An isoleucine on a strand of the target, a bacterial AraC family ligand binding domain-containing protein, offers both a greasy side chain to cover and a backbone to pair with. The binder is a 72-residue miniprotein. Every structure and binding effect described here is computed, not measured.

Target: MAPSPRIRIAPGTEGIERLEAHLHGQAFSPHRHDTYAIGITLAGVQRFRYRGTQQQCLPGQCHVLHPDELHDGGAGTDDGFGYRILYVDPALVQRALHGKPLPFVAQPVLDATRLRALGTGLRTARELWDFDAAIDDEVLRTEFAVAVAQLLANAATGQPQAPGSLELAGLTRVRDHI

Starting binder: DIERIIEILEEKYPEAREVFKDPEKREKFKRILRKFLPFSKDPRRFVRNIHRIELILFFFIKNGGDVEFFFQ

The predicted pose of the binder on its target:
Amino acid sequence: MAPSPRIRIAPGTEGIERLEAHLHGQAFSPHRHDTYAIGITLAGVQRFRYRGTQQQCLPGQCHVLHPDELHDGGAGTDDGFGYRILYVDPALVQRALHGKPLPFVAQPVLDATRLRALGTGLRTARELWDFDAAIDDEVLRTEFAVAVAQLLANAATGQPQAPGSLELAGLTRVRDHI
Amino acid sequence: DIERIIEILEEKYPEAREVFKDPEKREKFKRILRKFLPFSKDPRRFVRNIHRIELILFFFIKNGGDVEFFFQ
């Protein structure tokens, strides 16, 4: 009998949610979020279908899912998988880009070598998923948003520009809230 | 009030209404919220808590209610 899925929710702030999940089997049917979803796999193998292709995320690899794009999620092995994920409001990212267009990340999985290269603004990119780090004042929140914007911009470098890039003006977060 | 939160979620999300027809799942979700509310002490907590409650609901529904939550 597989253990029940477990979710650990870390402190967040306006526009940023952080959680760690340990899941088994087909963990998610297809769904979408109105935020960026930026995760790192900690254990096992995560498989997901995204933009018409099957993706695989191994420990140490990061995945980037754009707002409002359909995806699923599940274990690639019987041992399940564990990951940490950030849900980040695209408006917060766009403010950190000073009004520049949101980057488009065409290849959603970044390997561990690529993540090391992306960590020049942070000592390692893995520090985005350090859930003991505070993000609850405006300076820390802004610094977090800048780091996320830098990760997205660097992840987009050298990738083909997809037609119909998602723009913040085409997303409305307000209508999804109570 | 936890019952009020459940009512809001049922009004907004038909999937929540379906899942909460099972009394065991409804009570389990209430227990999860009871753990969450002391965790959430931010003075702006209503708006921010609604977003987090919706995230908790998402994981709860997508796992058929077979999920454990911990608040750090």
């Amino acid at each position: 009998m597989a253990p029940s899925p477990r979710i650990r929710i870390a402190p967040g702030t306006e526009g940023i949610e952080r959680l760690e999940a340990h899941l088994h089997g087909q963990a998610f049917s297809p769904h979408r979020h109105d935020t960026y979803a930026i995760g790192i796999t900690l254990a096992g193998v995560q498989r997901f279908r995204y933009r018409g292709t099957q993706q695989q995320c191994l420990p140490g690899q990061c995945h980037v899912l754009h707002p409002d794009e359909l995806h699923d999620g599940g274990a690639g092995t019987d041992d399940g998988f564990g990951y940490r994920i950030l849900y980040v409001d695209p408006a917060l990212v766009q403010r950190a880009l000073h009004g520049k267009p949101l980057p488009f990340v065409a290849q959603p999985v970044l390997d561990a070598t690529r993540l090391r290269a992306l960590g020049t603004g942070l000592r390692t990119a893995r520090e985005l998923w350090d859930f003991d780090a505070a993000i609850d004042d405006e300076v820390l929140r802004t610094e977090f948003a800048v780091a996320v914007a830098q990760l997205l911009a660097n992840a987009a470098t050298g990738q083909p520009q997809a037609p119909g890039s998602l723009e913040l003006a085409g997303l409305t977060r307000v209508r999804d809230h109570i | 009030d936890i019952e009020r939160i459940i009512e809001i979620l049922e009004e907004k999300y038909p999937e929540a209404r379906e899942v909460f027809k099972d009394p065991e799942k409804r009570e389990k979700f209430k227990r999860i919220l009871r753990k969450f509310l002391p965790f959430s002490k931010d003075p702006r907590r209503f708006v921010r808590n609604i977003h987090r409650i919706e995230l908790i609901l998402f994981f709860f529904i997508k796992n058929g209610g077979d999920v454990e939550f911990f608040f750090q």

The binder's strand, E68 to F71, runs along target P5 to I9, while its fourth helix lies over target E17, L19 and F28. Each variant is compared with the template, the best design so far. Changed positions always belong to the binder.

The first variant is H51N+L55N+K62V. H51 has no steady contact, L55 rests on target E17, L19 and Y87, and K62 meets target F28 and S29. The predicted consequence for complex formation is a large loss. No reliable pose emerges; a polar side chain in leucine's greasy seat is one plausible cause.

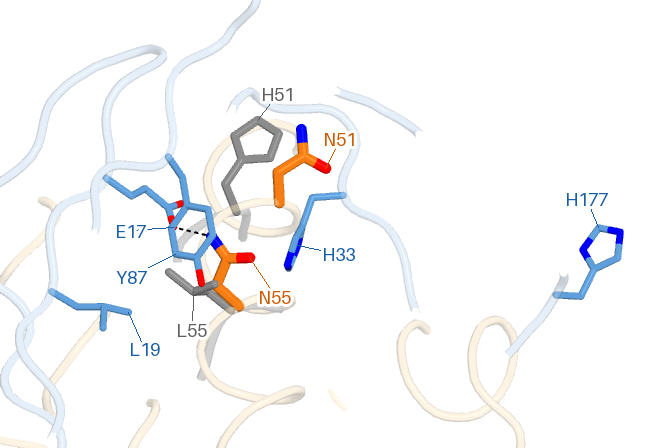
L55N and H51N near target E17, L19, H33 and Y87, with old side chains gray, new ones orange and target residues blue. The close-ups each come from a single predicted structure, whose polar contacts are dashed; the description keeps to bonds found in a majority of the models.

F58Y+E68R+F69D alters a ring against target F28, H31 and H33, a residue backbone-paired with target P5 and I7, and a ring on target I7 and I9. The prediction is unfavorable. The binder's placement is uncertain, perhaps because aspartate puts charge beside the isoleucines.

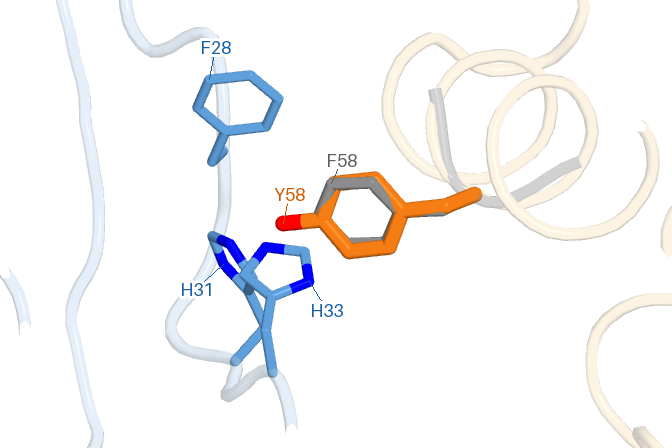
F58Y, laid onto the template's pose, with target F28, H31 and H33.

H51V+F59L changes a free histidine and the ring covering target I7, L19 and F28. Swap these in and the binder is predicted to bind much like the template, which stays. L59 reaches the same residues, suggesting that leucine can serve here.

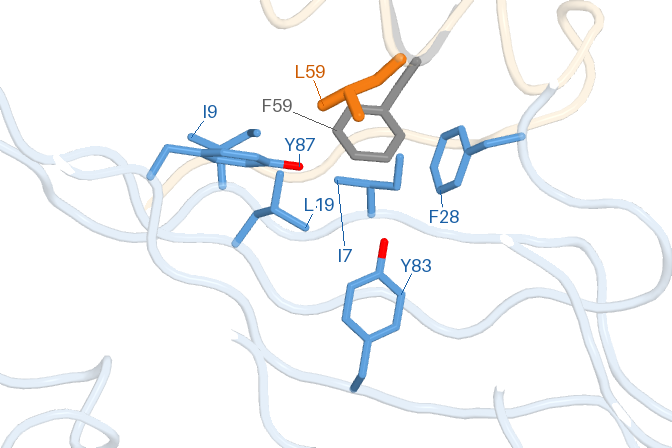
F59L among target I7, I9, L19 and F28.

R52W+F71L replaces a salt bridge to target E17 and a ring on target I9. The computed result is a large loss. With no dependable pose, the missing charge, added bulk and smaller cover for I9 all remain suspects.

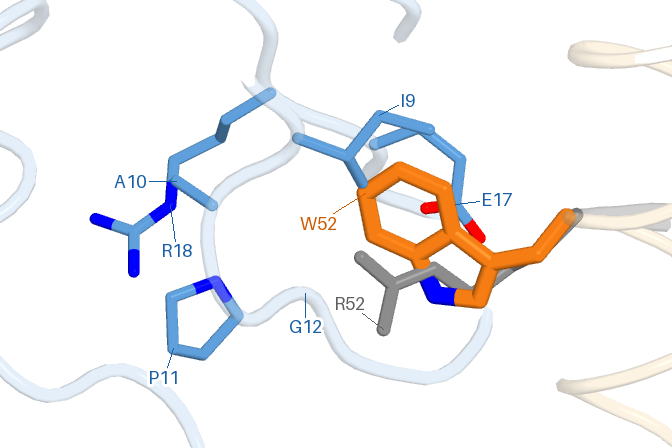
R52W, laid onto the template's pose, near target I9, P11 and E17.

In K12N+F70W, K12 has no lasting contact, while F70 lies on target R6 and R8 and pairs with the target's backbone. The pair is predicted to be strongly unfavorable. No convincing complex forms; tryptophan may be too bulky there.

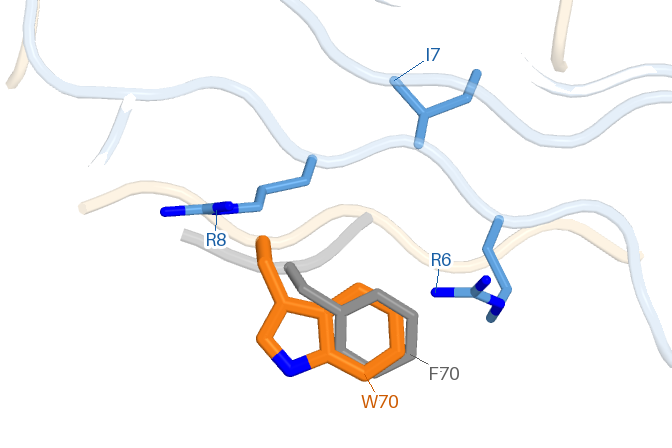
F70W beside target R6, I7 and R8.

N49M+R52N+N63Y changes a free asparagine, the bridge to target E17, and an asparagine on target P5. With these, the binder ends up a stronger predicted binder and becomes the template. The pose shifts: M49 stays free, N52 grazes target I9 and E17, and Y63 spans target P5, L23 and H24, hydrogen bonding to the H24 backbone. That reach could explain the gain, though no change is isolated.

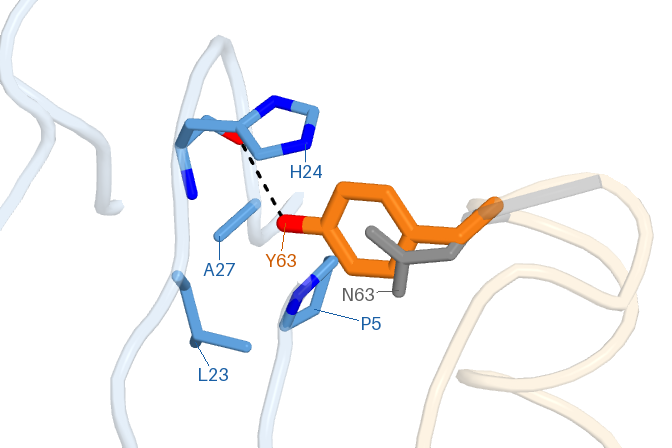
N63Y with target P5, L23 and H24, the old binder laid onto the new pose.

D66T+F71W alters a loop residue brushing target S4 and P5, and the ring on target I9. Modelled complex formation suffers a large loss. Again no pose is trustworthy. Both this variant and the one containing F71L fare badly, hinting that phenylalanine fits I9 closely.

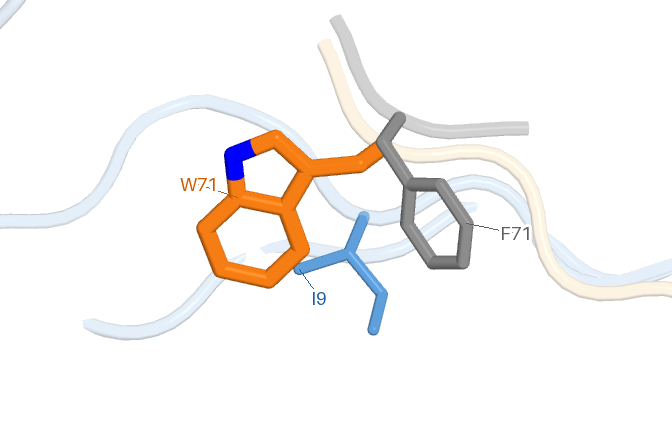
F71W beside target I9.

In F46W+K62E, F46 is free, and K62 now lies on target A27 and hydrogen bonds to the backbone of target Q26. The computed effect is unfavorable. W46 finds no partner, and E62 touches Q26 and A27 without the bond, probably because glutamate cannot donate one.

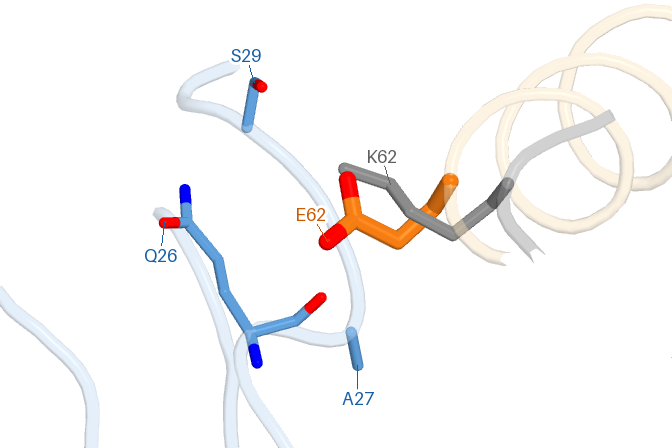
K62E near target Q26, A27 and S29.

F58L+F70Y changes the rings on target F28 and on target R6 and R8. Swap them in and predicted binding strengthens, giving a new template. L58 leaves the interface, Y70 keeps the packing and backbone pairing, and binder F46 reaches target G12. A hydroxyl may suit the arginines' polar surroundings, but the contacts do not settle the cause.

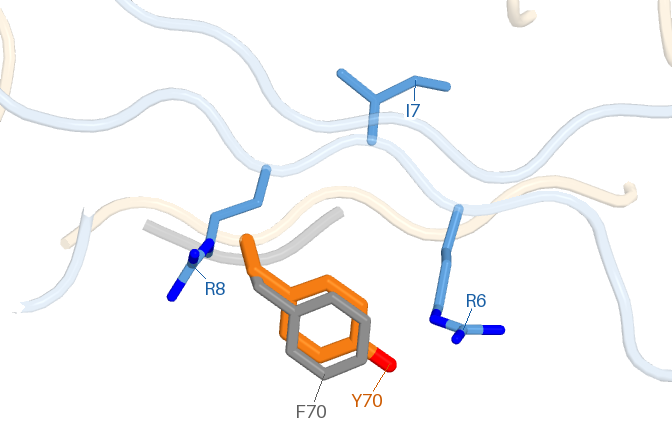
F70Y beside target R6, I7 and R8.

I50K+L55T replaces a free isoleucine and a leucine that now only skims target L19. The predicted consequence is a large loss. K50 grazes target E17, T55 grazes target L19, H33 and Y87, and binder F39 loses target I9 to P11. Threonine, polar and a poor helix former, may unsettle the fourth helix.

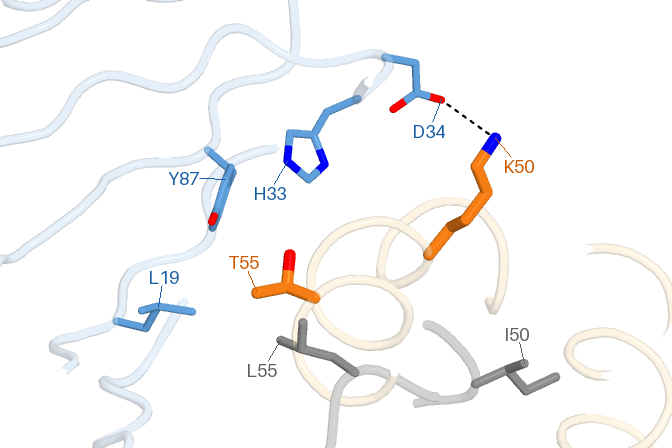
L55T and I50K near target L19, H33 and Y87.

I50K+Q72N pairs the same lysine with a change to the last residue, which hydrogen bonds to target R8, D132 and the I9 backbone. The prediction is favorable, and this becomes the template. K50 makes no steady contact. N72 gives up D132 but keeps the I9 pairing and holds R8 through both side chain and backbone, perhaps securing the strand's end. Since lysine is tolerated here, L55T likely drove the previous loss.

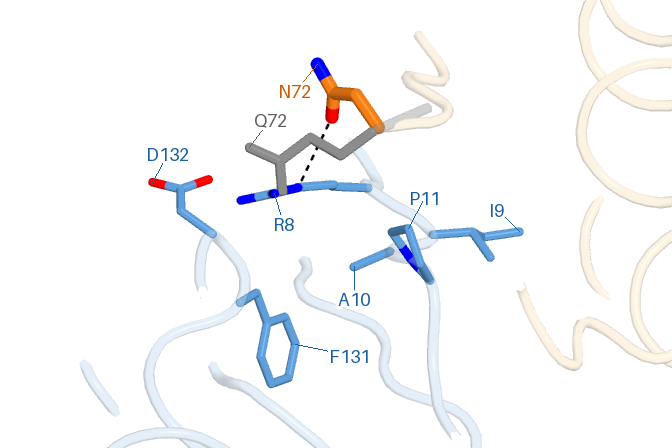
Q72N near target R8, I9 and D132.

R48Q+Y63L removes an arginine now bridging to target E17 and the tyrosine on target P5, L23 and H24. The binder ends up far weaker in prediction. The pose moves, and both new residues make only glancing contacts. Neither the salt bridge nor the H24 bond survives, and either could matter.

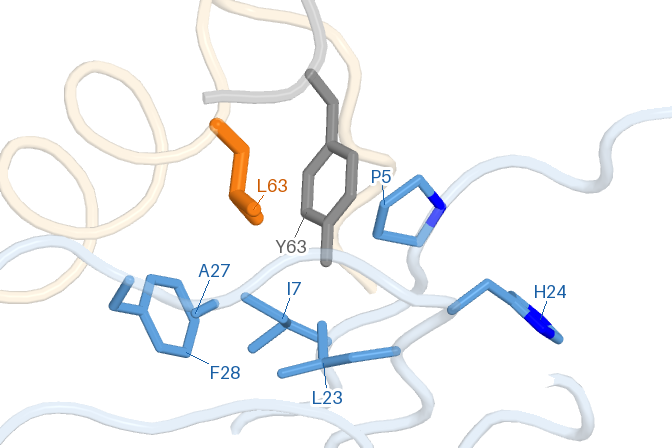
Y63L near target P5, I7, L23 and H24.

F20L+E54D+F59A changes two residues without steady contacts and the ring now on target I7, L23 and F28. The modelled outcome is a large loss. A59 hardly reaches target I7, A27 and F28, D54 brushes target R32, and the binder shifts, pulling its F39 off the target. Alanine probably leaves the hydrophobic patch underfilled.

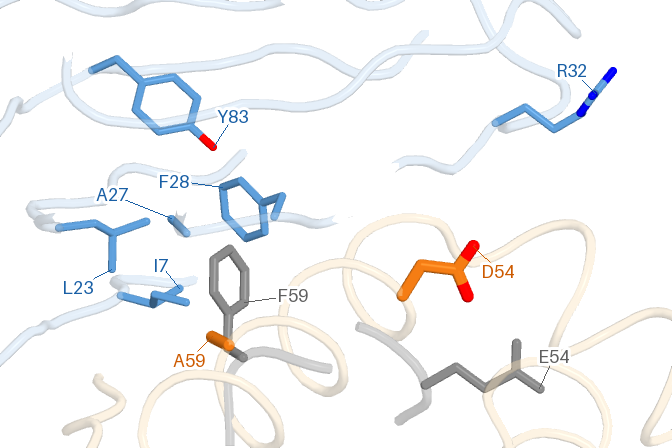
F59A and E54D near target I7, L23, F28 and R32.

N52R+F59Y alters that same ring and an asparagine now touching target I9 and hydrogen bonded to target E17. The pair is computed to be strongly unfavorable. R52 regains its salt bridge and Y59 hydrogen bonds to target Y83 and Y87, but the pose shifts and binder F39 loses target I9 to P11. The new polar bonds may come at the cost of the overall fit.

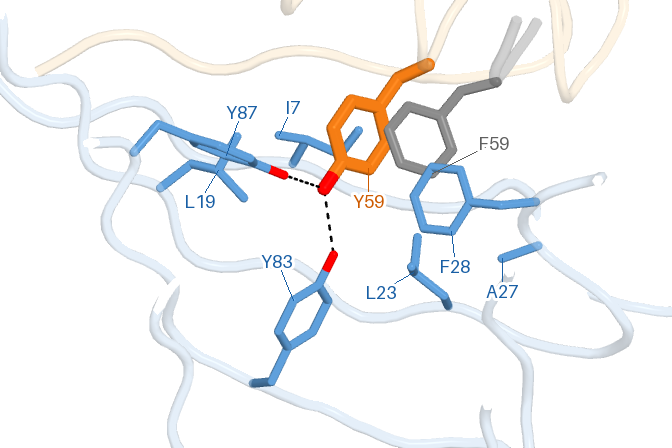
F59Y among target I7, L23, F28, Y83 and Y87.

In R45Y+D66I, R45 rests on target P11 and pairs with the backbone of target G12, while D66 hydrogen bonds to target S4. Swap these in and expected binding is much weaker. Y45 moves to target T13, I66 merely grazes target P5, and binder F46 loses target G12 to E14. Both loops seem to lose their anchors.

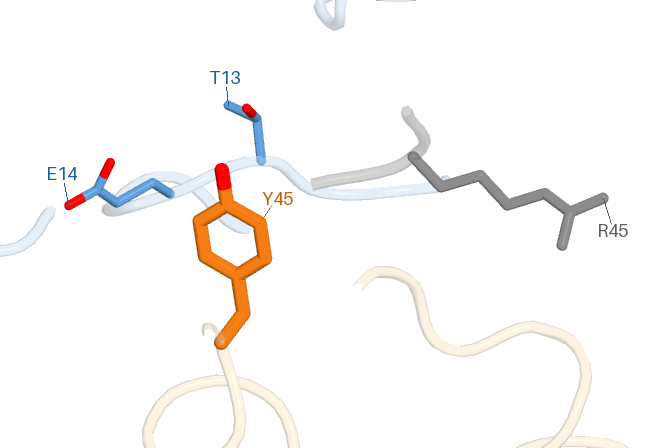
R45Y near target T13 and E14, the old binder laid onto the new pose.

F59I+F69Y changes the ring on target I7, L23 and F28 and another on target I7. The predicted consequence is a large loss. Both keep their partners, yet binder R45 and F46 let go of target G12. The local contacts do not explain it.

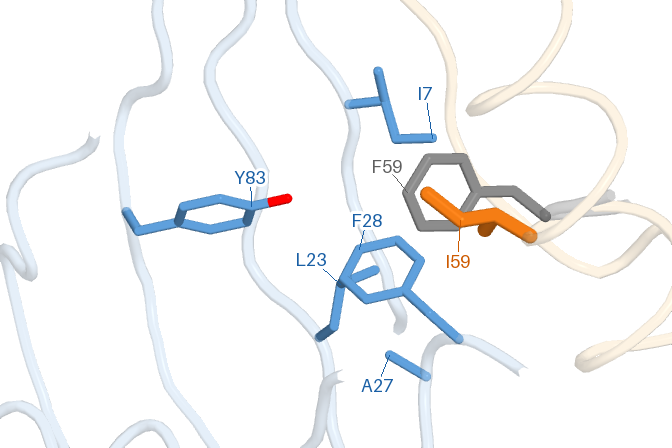
F59I among target I7, L23 and F28.

F69M+F71G replaces the strand's rings on target I7 and I9. The prediction is strongly unfavorable. M69 still touches I7, but G71 scarcely meets I9, and the shifted binder loses the contacts of its F39. Glycine likely both uncovers I9 and loosens the strand.

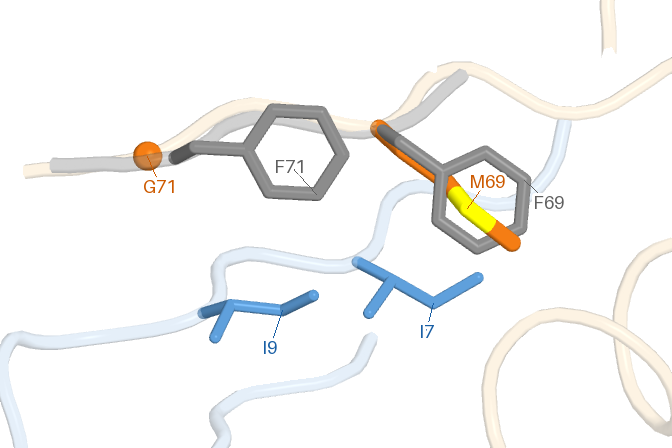
F69M and F71G beside target I7 and I9.

In F36Y+F46T, F36 brushes target I9 and F46 covers target G12 to E14. With these, the binder ends up weaker by prediction. Y36 has no steady contact, T46 keeps only target T13, and binder R48 loses its salt bridge. Threonine is probably too small to span this loop.

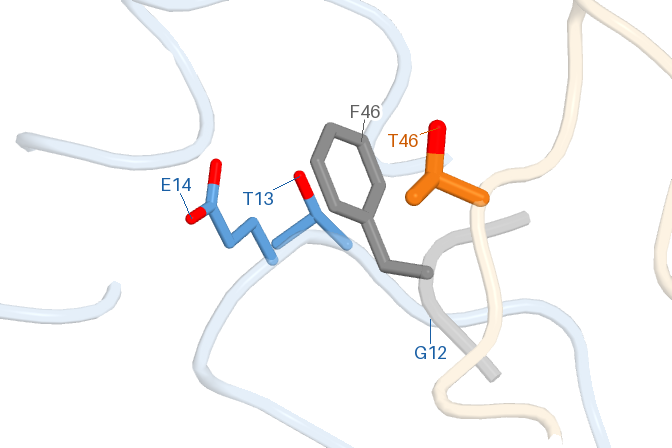
F46T near target G12, T13 and E14.

The best design carries N49M+R52N+N63Y, F58L+F70Y and I50K+Q72N. It is predicted to bind far better than the start, with a confidently modelled interface.

Final binder: DIERIIEILEEKYPEAREVFKDPEKREKFKRILRKFLPFSKDPRRFVRMKHNIELILLFFIKYGGDVEFYFN

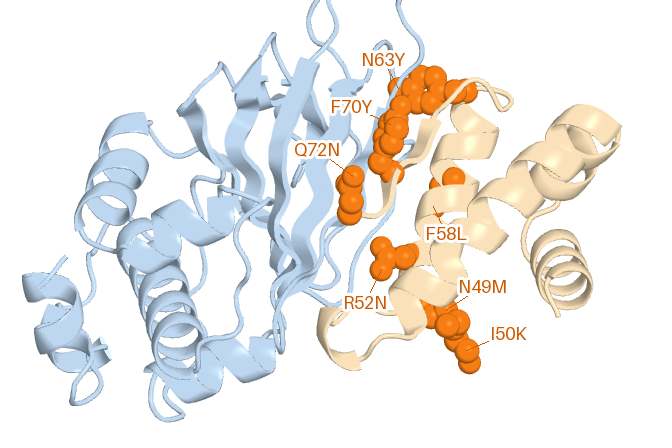
The final complex, target pale blue and binder pale orange, with side chains that differ from the start as orange spheres.

The predictions favor a binder strand paired with target P5, I7 and I9, carrying phenylalanine at 69 and 71, tyrosine at 70 against target R6 and R8, and asparagine at 72. Target I9 is best surrounded, here by binder F39, V47, N52, I56 and F71. Position 59 wants a hydrophobic side chain over target I7 and F28, phenylalanine or, in the starting design, leucine. Position 63 favors tyrosine reaching target H24. Binder R45 and F46 hold the target's P11 to E14 loop, R48 meets target E17, and D66 meets target S4.

Because changes come in groups, these preferences are inferences. The predictions argue against polar residues at 55, glutamate at 62, tryptophan at 70, resizing 71, and alanine, isoleucine or tyrosine at 59. Above all, they disfavor shifts that pull binder F39 off target I9 to P11, even when new contacts appear elsewhere.